# Editing a nanobody against a Persicobacter FeS cluster biogenesis protein

A phenylalanine on a late strand of the target lies at the heart of this site, offering both an aromatic ring and backbone hydrogen bonds. The target is an FeS cluster biogenesis domain-containing protein from Persicobacter, and the binder is a 123-residue nanobody. All structures and binding effects here come from computation, not experiment.

Target sequence: MEPIKITEKAVAFIKEAFESKKVPEGYVLRVGAKGGGCSGVNTYLGFDKIKEDDKEFVIEGLQVVVQKKEMMFLIGKKLDYVEEGELKGFVFE

Starting nanobody: QVQLVETGGGLVQAGGSLRLSCVASGGTSSIDDVGWFRQAPGKERDFVAGINLRSGSTYYQDSVKGRFTISRDNAKNTVYLQMNSLKPEDTAVYYCKAAIRGPGPYGLPFVVWGRGTLVTVSS

Backbone model:
Amino acid sequence: MEPIKITEKAVAFIKEAFESKKVPEGYVLRVGAKGGGCSGVNTYLGFDKIKEDDKEFVIEGLQVVVQKKEMMFLIGKKLDYVEEGELKGFVFE
Amino acid sequence: QVQLVETGGGLVQAGGSLRLSCVASGGTSSIDDVGWFRQAPGKERDFVAGINLRSGSTYYQDSVKGRFTISRDNAKNTVYLQMNSLKPEDTAVYYCKAAIRGPGPYGLPFVVWGRGTLVTVSS
Repeated sequence: MEPIKITEKAVAFIKEAFESKKVPEGYVLRVGAKGGGCSGVNTYLGFDKIKEDDKEFVIEGLQVVVQKKEMMFLIGKKLDYVEEGELKGFVFE
Repeated sequence: QVQLVETGGGLVQAGGSLRLSCVASGGTSSIDDVGWFRQAPGKERDFVAGINLRSGSTYYQDSVKGRFTISRDNAKNTVYLQMNSLKPEDTAVYYCKAAIRGPGPYGLPFVVWGRGTLVTVSS
């Protein structure tokens, strides 16, 4: 089962970023979550190589990896993209 | 995750001043830009002012230029919005928003919002 949902808008911007950043072959989308001390869980997003401790998914046609220990912090989240106005970027909801 | 808390809102007479604060916590070294937005009743959220925390570069919506000043205190993880010469049309909930850099050359940027602080400007 997919750990997160990814909106069509987010998929489009991820694909555009893969090309514009000239991401090397073999890199896939990494979705991560780490404890942020007293402020809770920190999420992050980027392209990376597949690592030994990863779980692999295909979400909306994207190859996605998540470290096994981080999965519980991501289950149920939705990845979207905010393109309106200034300070654009991805958001987890 | 980065969290933002706005303070400093309140009721003020036209022509008056207020200073808003946006305090960031949780992974703040990865923040590239912080901006202020506002939402009046029944309207969409509009950009007001922004600052790049690394360069110090500031940028403003035309309607607030000369009246509002955005600034930063990186040691306190705080961004300020000094609002002078306030008008009734400045009445809104003011939100801060952070643009957060992704890790390394292939990281993707995030945005997060604060909860907002109400500013009411009476005539």

Numbering runs sequentially along each chain, without an antibody scheme. At the start, the binder's CDR3 loop lies along the target's strands, pairing backbones with Leu45, Phe47 and Phe90. The other CDRs and the framework meet the target's loop at Glu86 and Leu87. Each candidate is made by editing the running best and is compared with it.

## Y59I + K97I + P105E + P109I

Binder Tyr59 in CDR2 rests on target Leu87. In CDR3, Lys97 hydrogen-bonds to the backbone of target Glu86 and Leu87, Pro105 grazes target Lys21, and Pro109 pairs with target Phe90.

The candidate is predicted to bind worse. Ile109 preserves the pairing, but Ile59 leaves Leu87 and Glu105 finds no steady partner. Ile97 packs on Leu87 without the hydrogen bonds, so losing lysine's amino group may contribute.

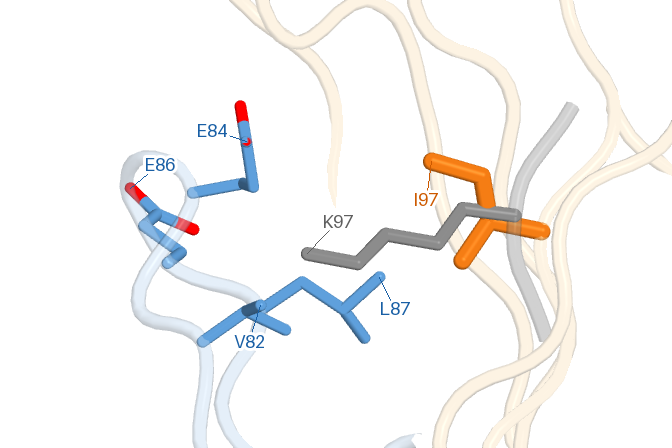
K97I near target Glu84, Glu86 and Leu87, with the old side chain gray, the new one orange and target residues blue. Dashes in these pictures mark polar contacts in a single prediction; the description keeps to bonds found in a majority of the models.

## G26S + L108I

Gly26 in CDR1 brushes target Ser39. Leu108 in CDR3 packs against target Lys21, Leu45, Gly46, Phe47 and Phe90.

This pair is predicted to bind far worse. Ser26 makes no steady contact, Ile108 no longer packs on Lys21, and binder Phe110 and Val111 also lose some packing. Isoleucine branches closer to the backbone than leucine, which may spoil the fit despite their equal size.

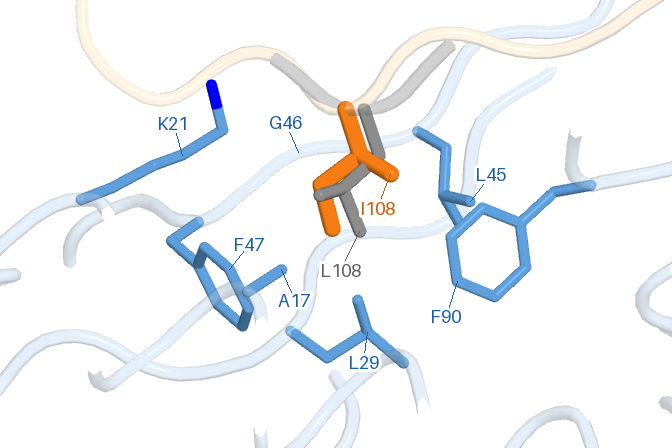
L108I among target Lys21, Leu45, Phe47 and Phe90.

## N52G + Y59D + P105L + F110V

In CDR2, Asn52 has no steady contact and Tyr59 rests on target Leu87. In CDR3, Pro105 grazes target Lys21, while Phe110 covers target Thr43, Tyr44, Leu45, Phe90 and Phe92.

The result is predicted to bind better, and all four edits enter the running best. Val110 keeps Leu45 and Phe92, Gly52 and Asp59 just reach target Glu86, and Leu105 has no steady partner. Binder Ser55 gains a hydrogen bond to Glu86, and binder Asp33 gains one to the backbone of target Lys88. Better seating against this loop may explain the gain, though no single edit can be credited.

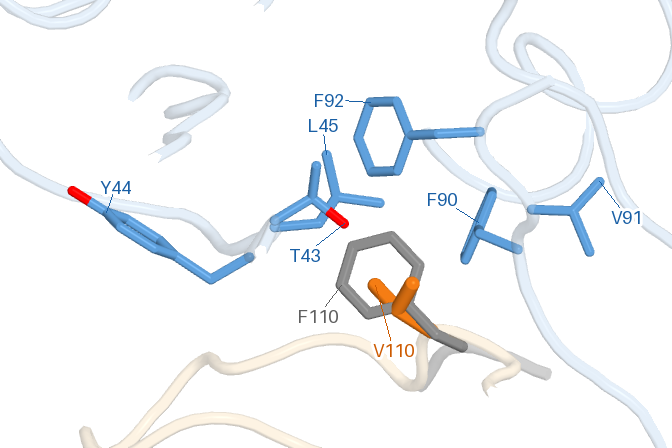
F110V beside target Tyr44, Leu45, Phe90 and Phe92.

## I51A + L108Y

Ile51 in CDR2 lightly touches target Glu86, and Leu108 sits between target Lys21, Leu45, Phe47 and Phe90.

Predicted binding is much worse. Ala51 still grazes Glu86, while Tyr108 keeps leucine's contacts and adds target Ala17. The contacts do not explain the loss, although a rigid, polar-tipped ring may fit this hollow poorly.

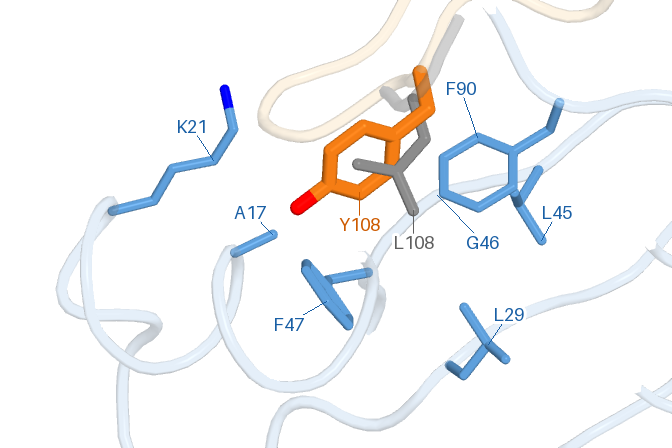
L108Y with target Ala17, Lys21, Leu45 and Phe90.

## S57R + Y106M + G107L + P109Y

Ser57 in CDR2 packs on target Glu86. In CDR3, Tyr106 lies against target Val23, Pro24, Tyr27 and Phe47, Gly107 skims target Lys21, Leu45 and Gly46, and Pro109 rests on target Gly89 and Phe90.

The candidate is predicted to bind far worse, and its position on the target is too uncertain to read contacts. Replacing a glycine, a proline and an aromatic ring together plausibly disrupts the shape of CDR3.

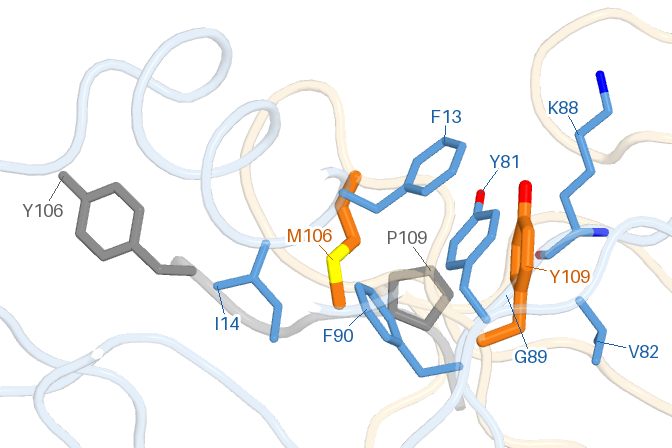
Y106M and P109Y, with the variant laid onto the earlier design's pose, near target Tyr81, Val82 and Phe90.

## D33E + I51Y

Asp33 in CDR1 packs on target Glu86 and Leu87 and hydrogen-bonds to the backbone of target Lys88. Binder Ile51 grazes Glu86.

These edits are predicted to make binding worse. Tyr51 has no steady contact. Glu33 bonds to the Leu87 backbone instead and brings its charge close to Glu86, suggesting repulsion between the acids.

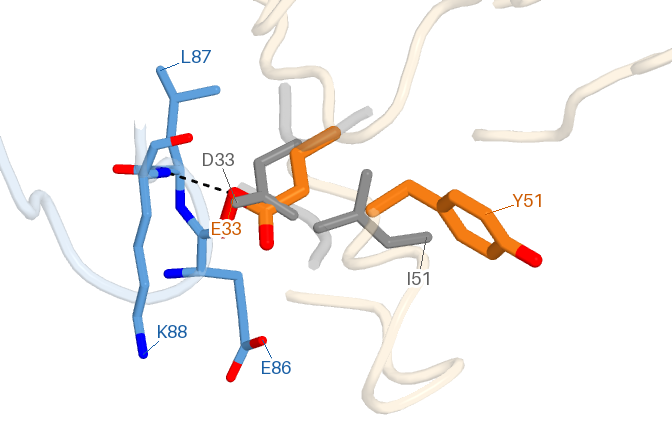
D33E and I51Y by target Glu86, Leu87 and Lys88.

## G107S + L108P

Binder Gly107 skims target Lys21, Leu45 and Gly46. Leu108 both packs on Leu45 and pairs with its backbone.

Binding is predicted to be far worse, and the nanobody shifts. Ser107 makes only light contact, Pro108 loses the pairing, and binder Asp33 leaves the target's Glu86 loop. Proline has no backbone NH to donate, which probably weakens the strand-like attachment.

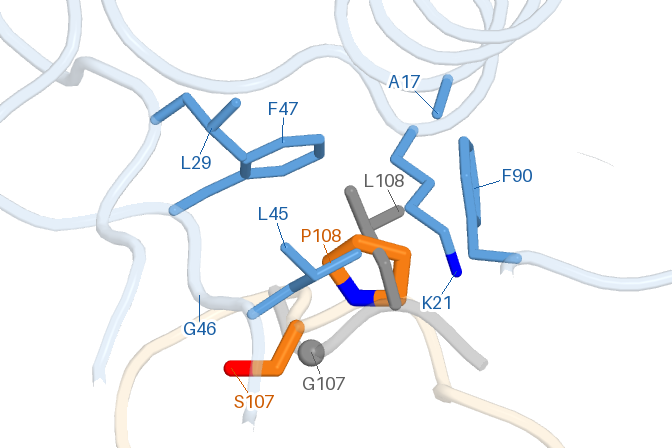
L108P and G107S near target Leu45, Gly46 and Phe47.

## A99R + L108K

Ala99 in CDR3 lightly touches target Leu87 and Lys88, while Leu108 packs among target Leu45, Phe47 and Phe90.

This candidate is predicted to bind much worse, with no reliable placement. Lys108 would put a charge into a largely hydrophobic hollow beside target Lys21, a likely penalty, though Arg99 may share the blame.

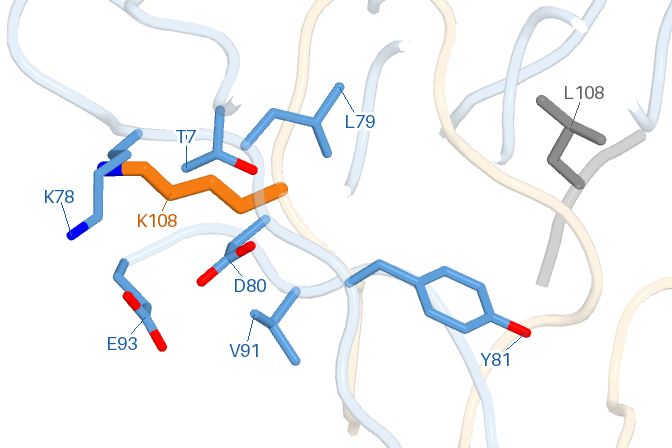
L108K, with the variant laid onto the earlier design's pose, near target Lys78, Asp80 and Val91.

## Y106R + V111P

Binder Tyr106 covers target Val23, Pro24, Tyr27 and Phe47. Val111 in CDR3 packs on target Leu87, Gly89 and Val91 and pairs with the Phe90 backbone.

Far worse binding is predicted, and no trustworthy pose emerges. Arginine removes an aromatic ring and proline removes a backbone donor, so both ends of this CDR3 stretch may come loose.

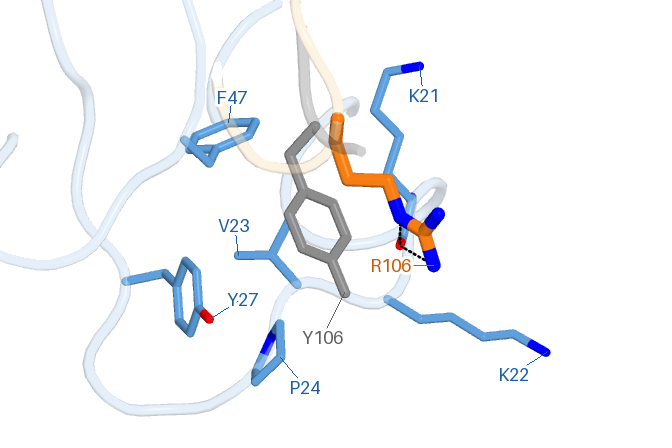
Y106R near target Val23, Pro24, Tyr27 and Phe47.

## G50K + K97T

Gly50 in CDR2 grazes target Glu86. In the running best, Lys97 forms a salt bridge with target Glu84 and packs on Leu87.

The pair is predicted to bind worse. Lys50 packs on Glu86 and bonds to its backbone, but Thr97 retains only the Leu87 packing, and binder Asp33 loses its hold on the loop. The new lysine apparently cannot compensate for the one removed.

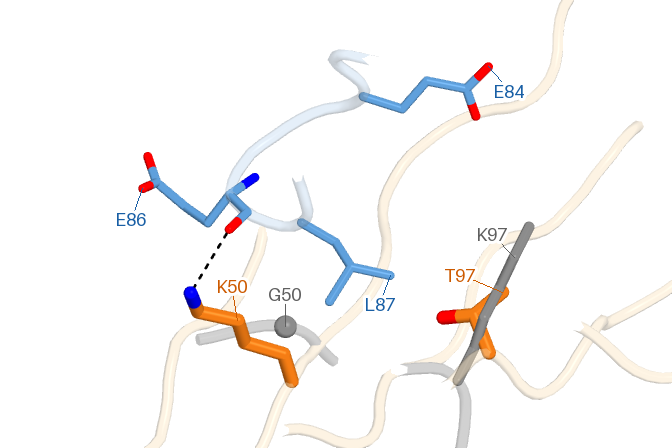
K97T and G50K by target Glu84, Glu86 and Leu87.

## Y106R + V111R

Binder Tyr106 rests on the patch formed by target Val23, Pro24, Tyr27 and Phe47, and Val111 lies over target Leu87, Gly89 and Val91.

With both arginines, the design is predicted to bind far worse. Arg111 broadens its packing and forms a salt bridge with target Glu84, while Arg106 loses Val23. Both backbone pairings survive, so the contacts explain little, but arginine may be a poor substitute for the ring on this nonpolar patch.

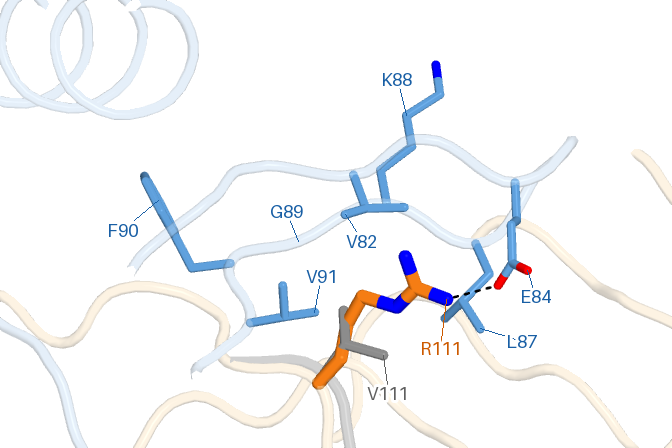
V111R among target Val82, Glu84, Leu87 and Val91.

## D33E + G52E + Y106R + G107S

Binder Asp33 bonds to the target Lys88 backbone, and Gly52 grazes target Glu86. Tyr106 covers the target's Val23 patch, with Gly107 skimming target Lys21, Leu45 and Gly46.

Predicted binding becomes much worse as the pose shifts. Glu33 keeps only target Leu87, Glu52 has no steady partner, Arg106 loses Val23, and Ser107 touches lightly. Binder Lys97 also loses its salt bridge. Added acid near Glu86 and the missing ring could both contribute.

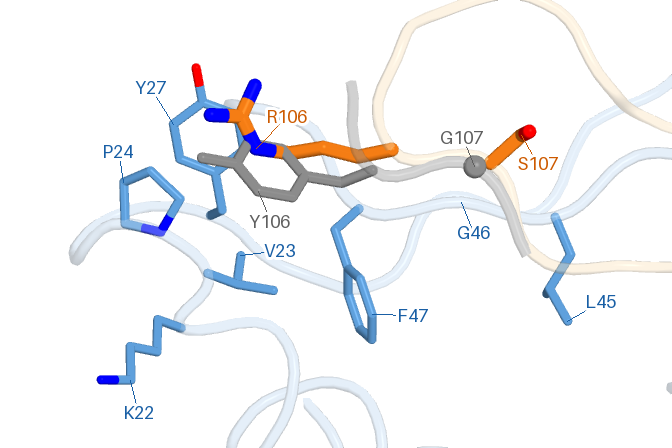
Y106R and G107S near target Val23, Tyr27, Leu45 and Phe47.

## D33S + G102A

Binder Asp33 packs on target Glu86 and Leu87 and bonds to the Lys88 backbone. Gly102 in CDR3 has no steady contact.

The candidate is predicted to bind better and becomes the running best. Ser33 hydrogen-bonds to the backbones of both Glu86 and Lys88, and Ala102 just reaches target Tyr44. Binder framework residues Phe37 and Phe47 gain packing on target Glu84. A small, neutral hydroxyl probably suits this acidic loop, although Ala102 may also help.

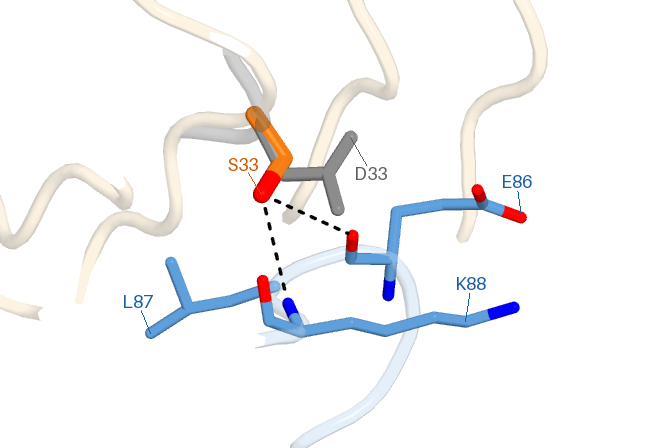
D33S beside target Glu86, Leu87 and Lys88.

## A99D + Y106L

Binder Ala99 brushes target Leu87, Lys88 and Gly89, while Tyr106 packs on target Val23, Pro24, Tyr27 and Phe47.

These edits are predicted to bind far worse, with a shifted pose. Asp99 has no steady contact, Leu106 loses Pro24, and binder Ser33 loses its bond to Lys88. Hydrophobicity alone may be insufficient at 106, though the new charge at 99 is another possible cause.

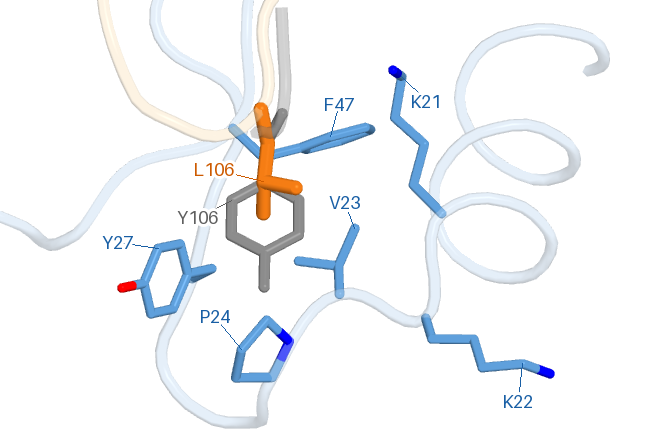
Y106L against target Val23, Pro24, Tyr27 and Phe47.

## S33F + A102F

Binder Ser33 bonds to the backbones of target Glu86 and Lys88, and Ala102 grazes target Tyr44.

Worse binding is predicted. Phe102 packs on target Asn42 and Tyr44, and Phe33 on Glu86 and Leu87, but serine's hydrogen bonds disappear. Binder Phe47 and Asp59 also lose packing on the loop, suggesting that the added bulk holds it away.

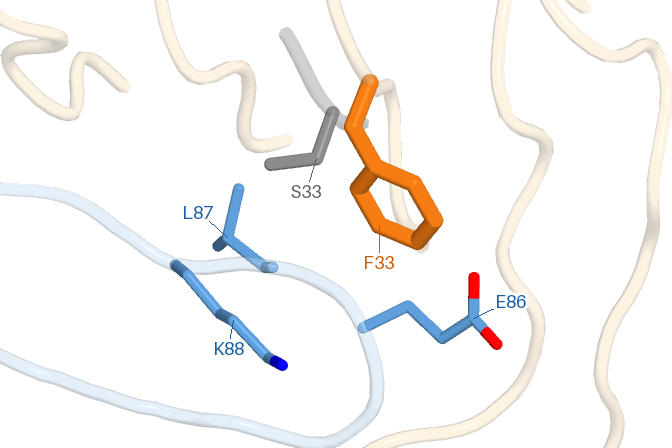
S33F by target Glu86, Leu87 and Lys88.

## A99L + P109G + V110T + V111P

Binder Ala99 skims target Leu87 through Gly89. Pro109 and Val111 pair with the target Phe90 backbone, and Val110 packs on target Tyr44, Leu45 and Phe92.

The candidate is predicted to bind far worse and cannot be placed with confidence. Glycine adds flexibility, threonine adds polarity and proline removes a backbone donor, which together probably undo the strand pairing.

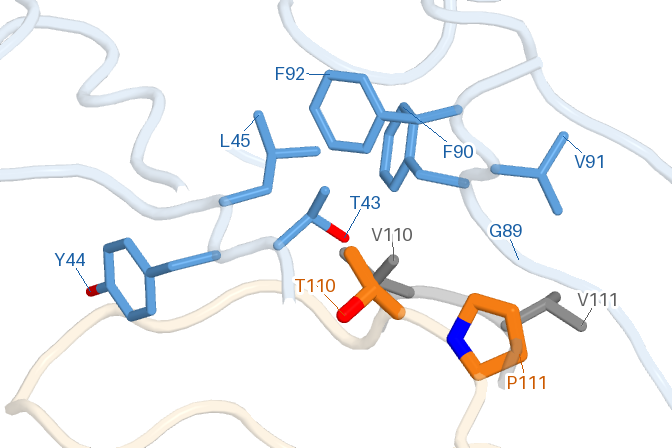
V110T and V111P near target Tyr44, Leu45, Phe90 and Phe92.

## The final design

The best design overall carries D33S + N52G + Y59D + G102A + P105L + F110V. It is predicted to bind far better than the starting nanobody, with a confidently modelled interface.

Final sequence: QVQLVETGGGLVQAGGSLRLSCVASGGTSSIDSVGWFRQAPGKERDFVAGIGLRSGSTDYQDSVKGRFTISRDNAKNTVYLQMNSLKPEDTAVYYCKAAIRAPGLYGLPVVVWGRGTLVTVSS

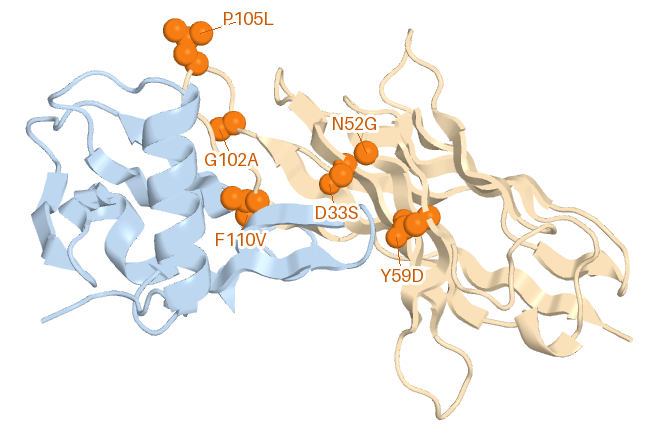
The whole final complex, with the target pale blue, the binder pale orange and side chains that differ from the start shown as orange spheres.

## What this target wants from a binder

The predictions favor a CDR3 that pairs its backbone with target Leu45, Phe47 and Phe90. Binder Tyr106 supplies a ring for the patch around target Pro24 and Tyr27, and Leu108 fills the neighboring hydrophobic hollow. Every candidate that replaces either is predicted to bind far worse, although each carries other edits too. Gly107 and Pro109 remain in the best design, and valine's modest nonpolar side chain suffices at 110 and 111.

At the target's acidic loop, the predictions favor a small, neutral hydrogen-bonding residue at binder position 33 and a lysine at 97 to meet target Glu84, with binder Phe37 and Phe47 packing alongside. Acid near this loop is not always costly, since the best design keeps binder Asp59 beside target Glu86.

The predictions argue against glutamate or a bulky ring at binder position 33, positive charge at 106 or 108, and proline at 108 or 111, where the backbone needs to be free to pair with the target.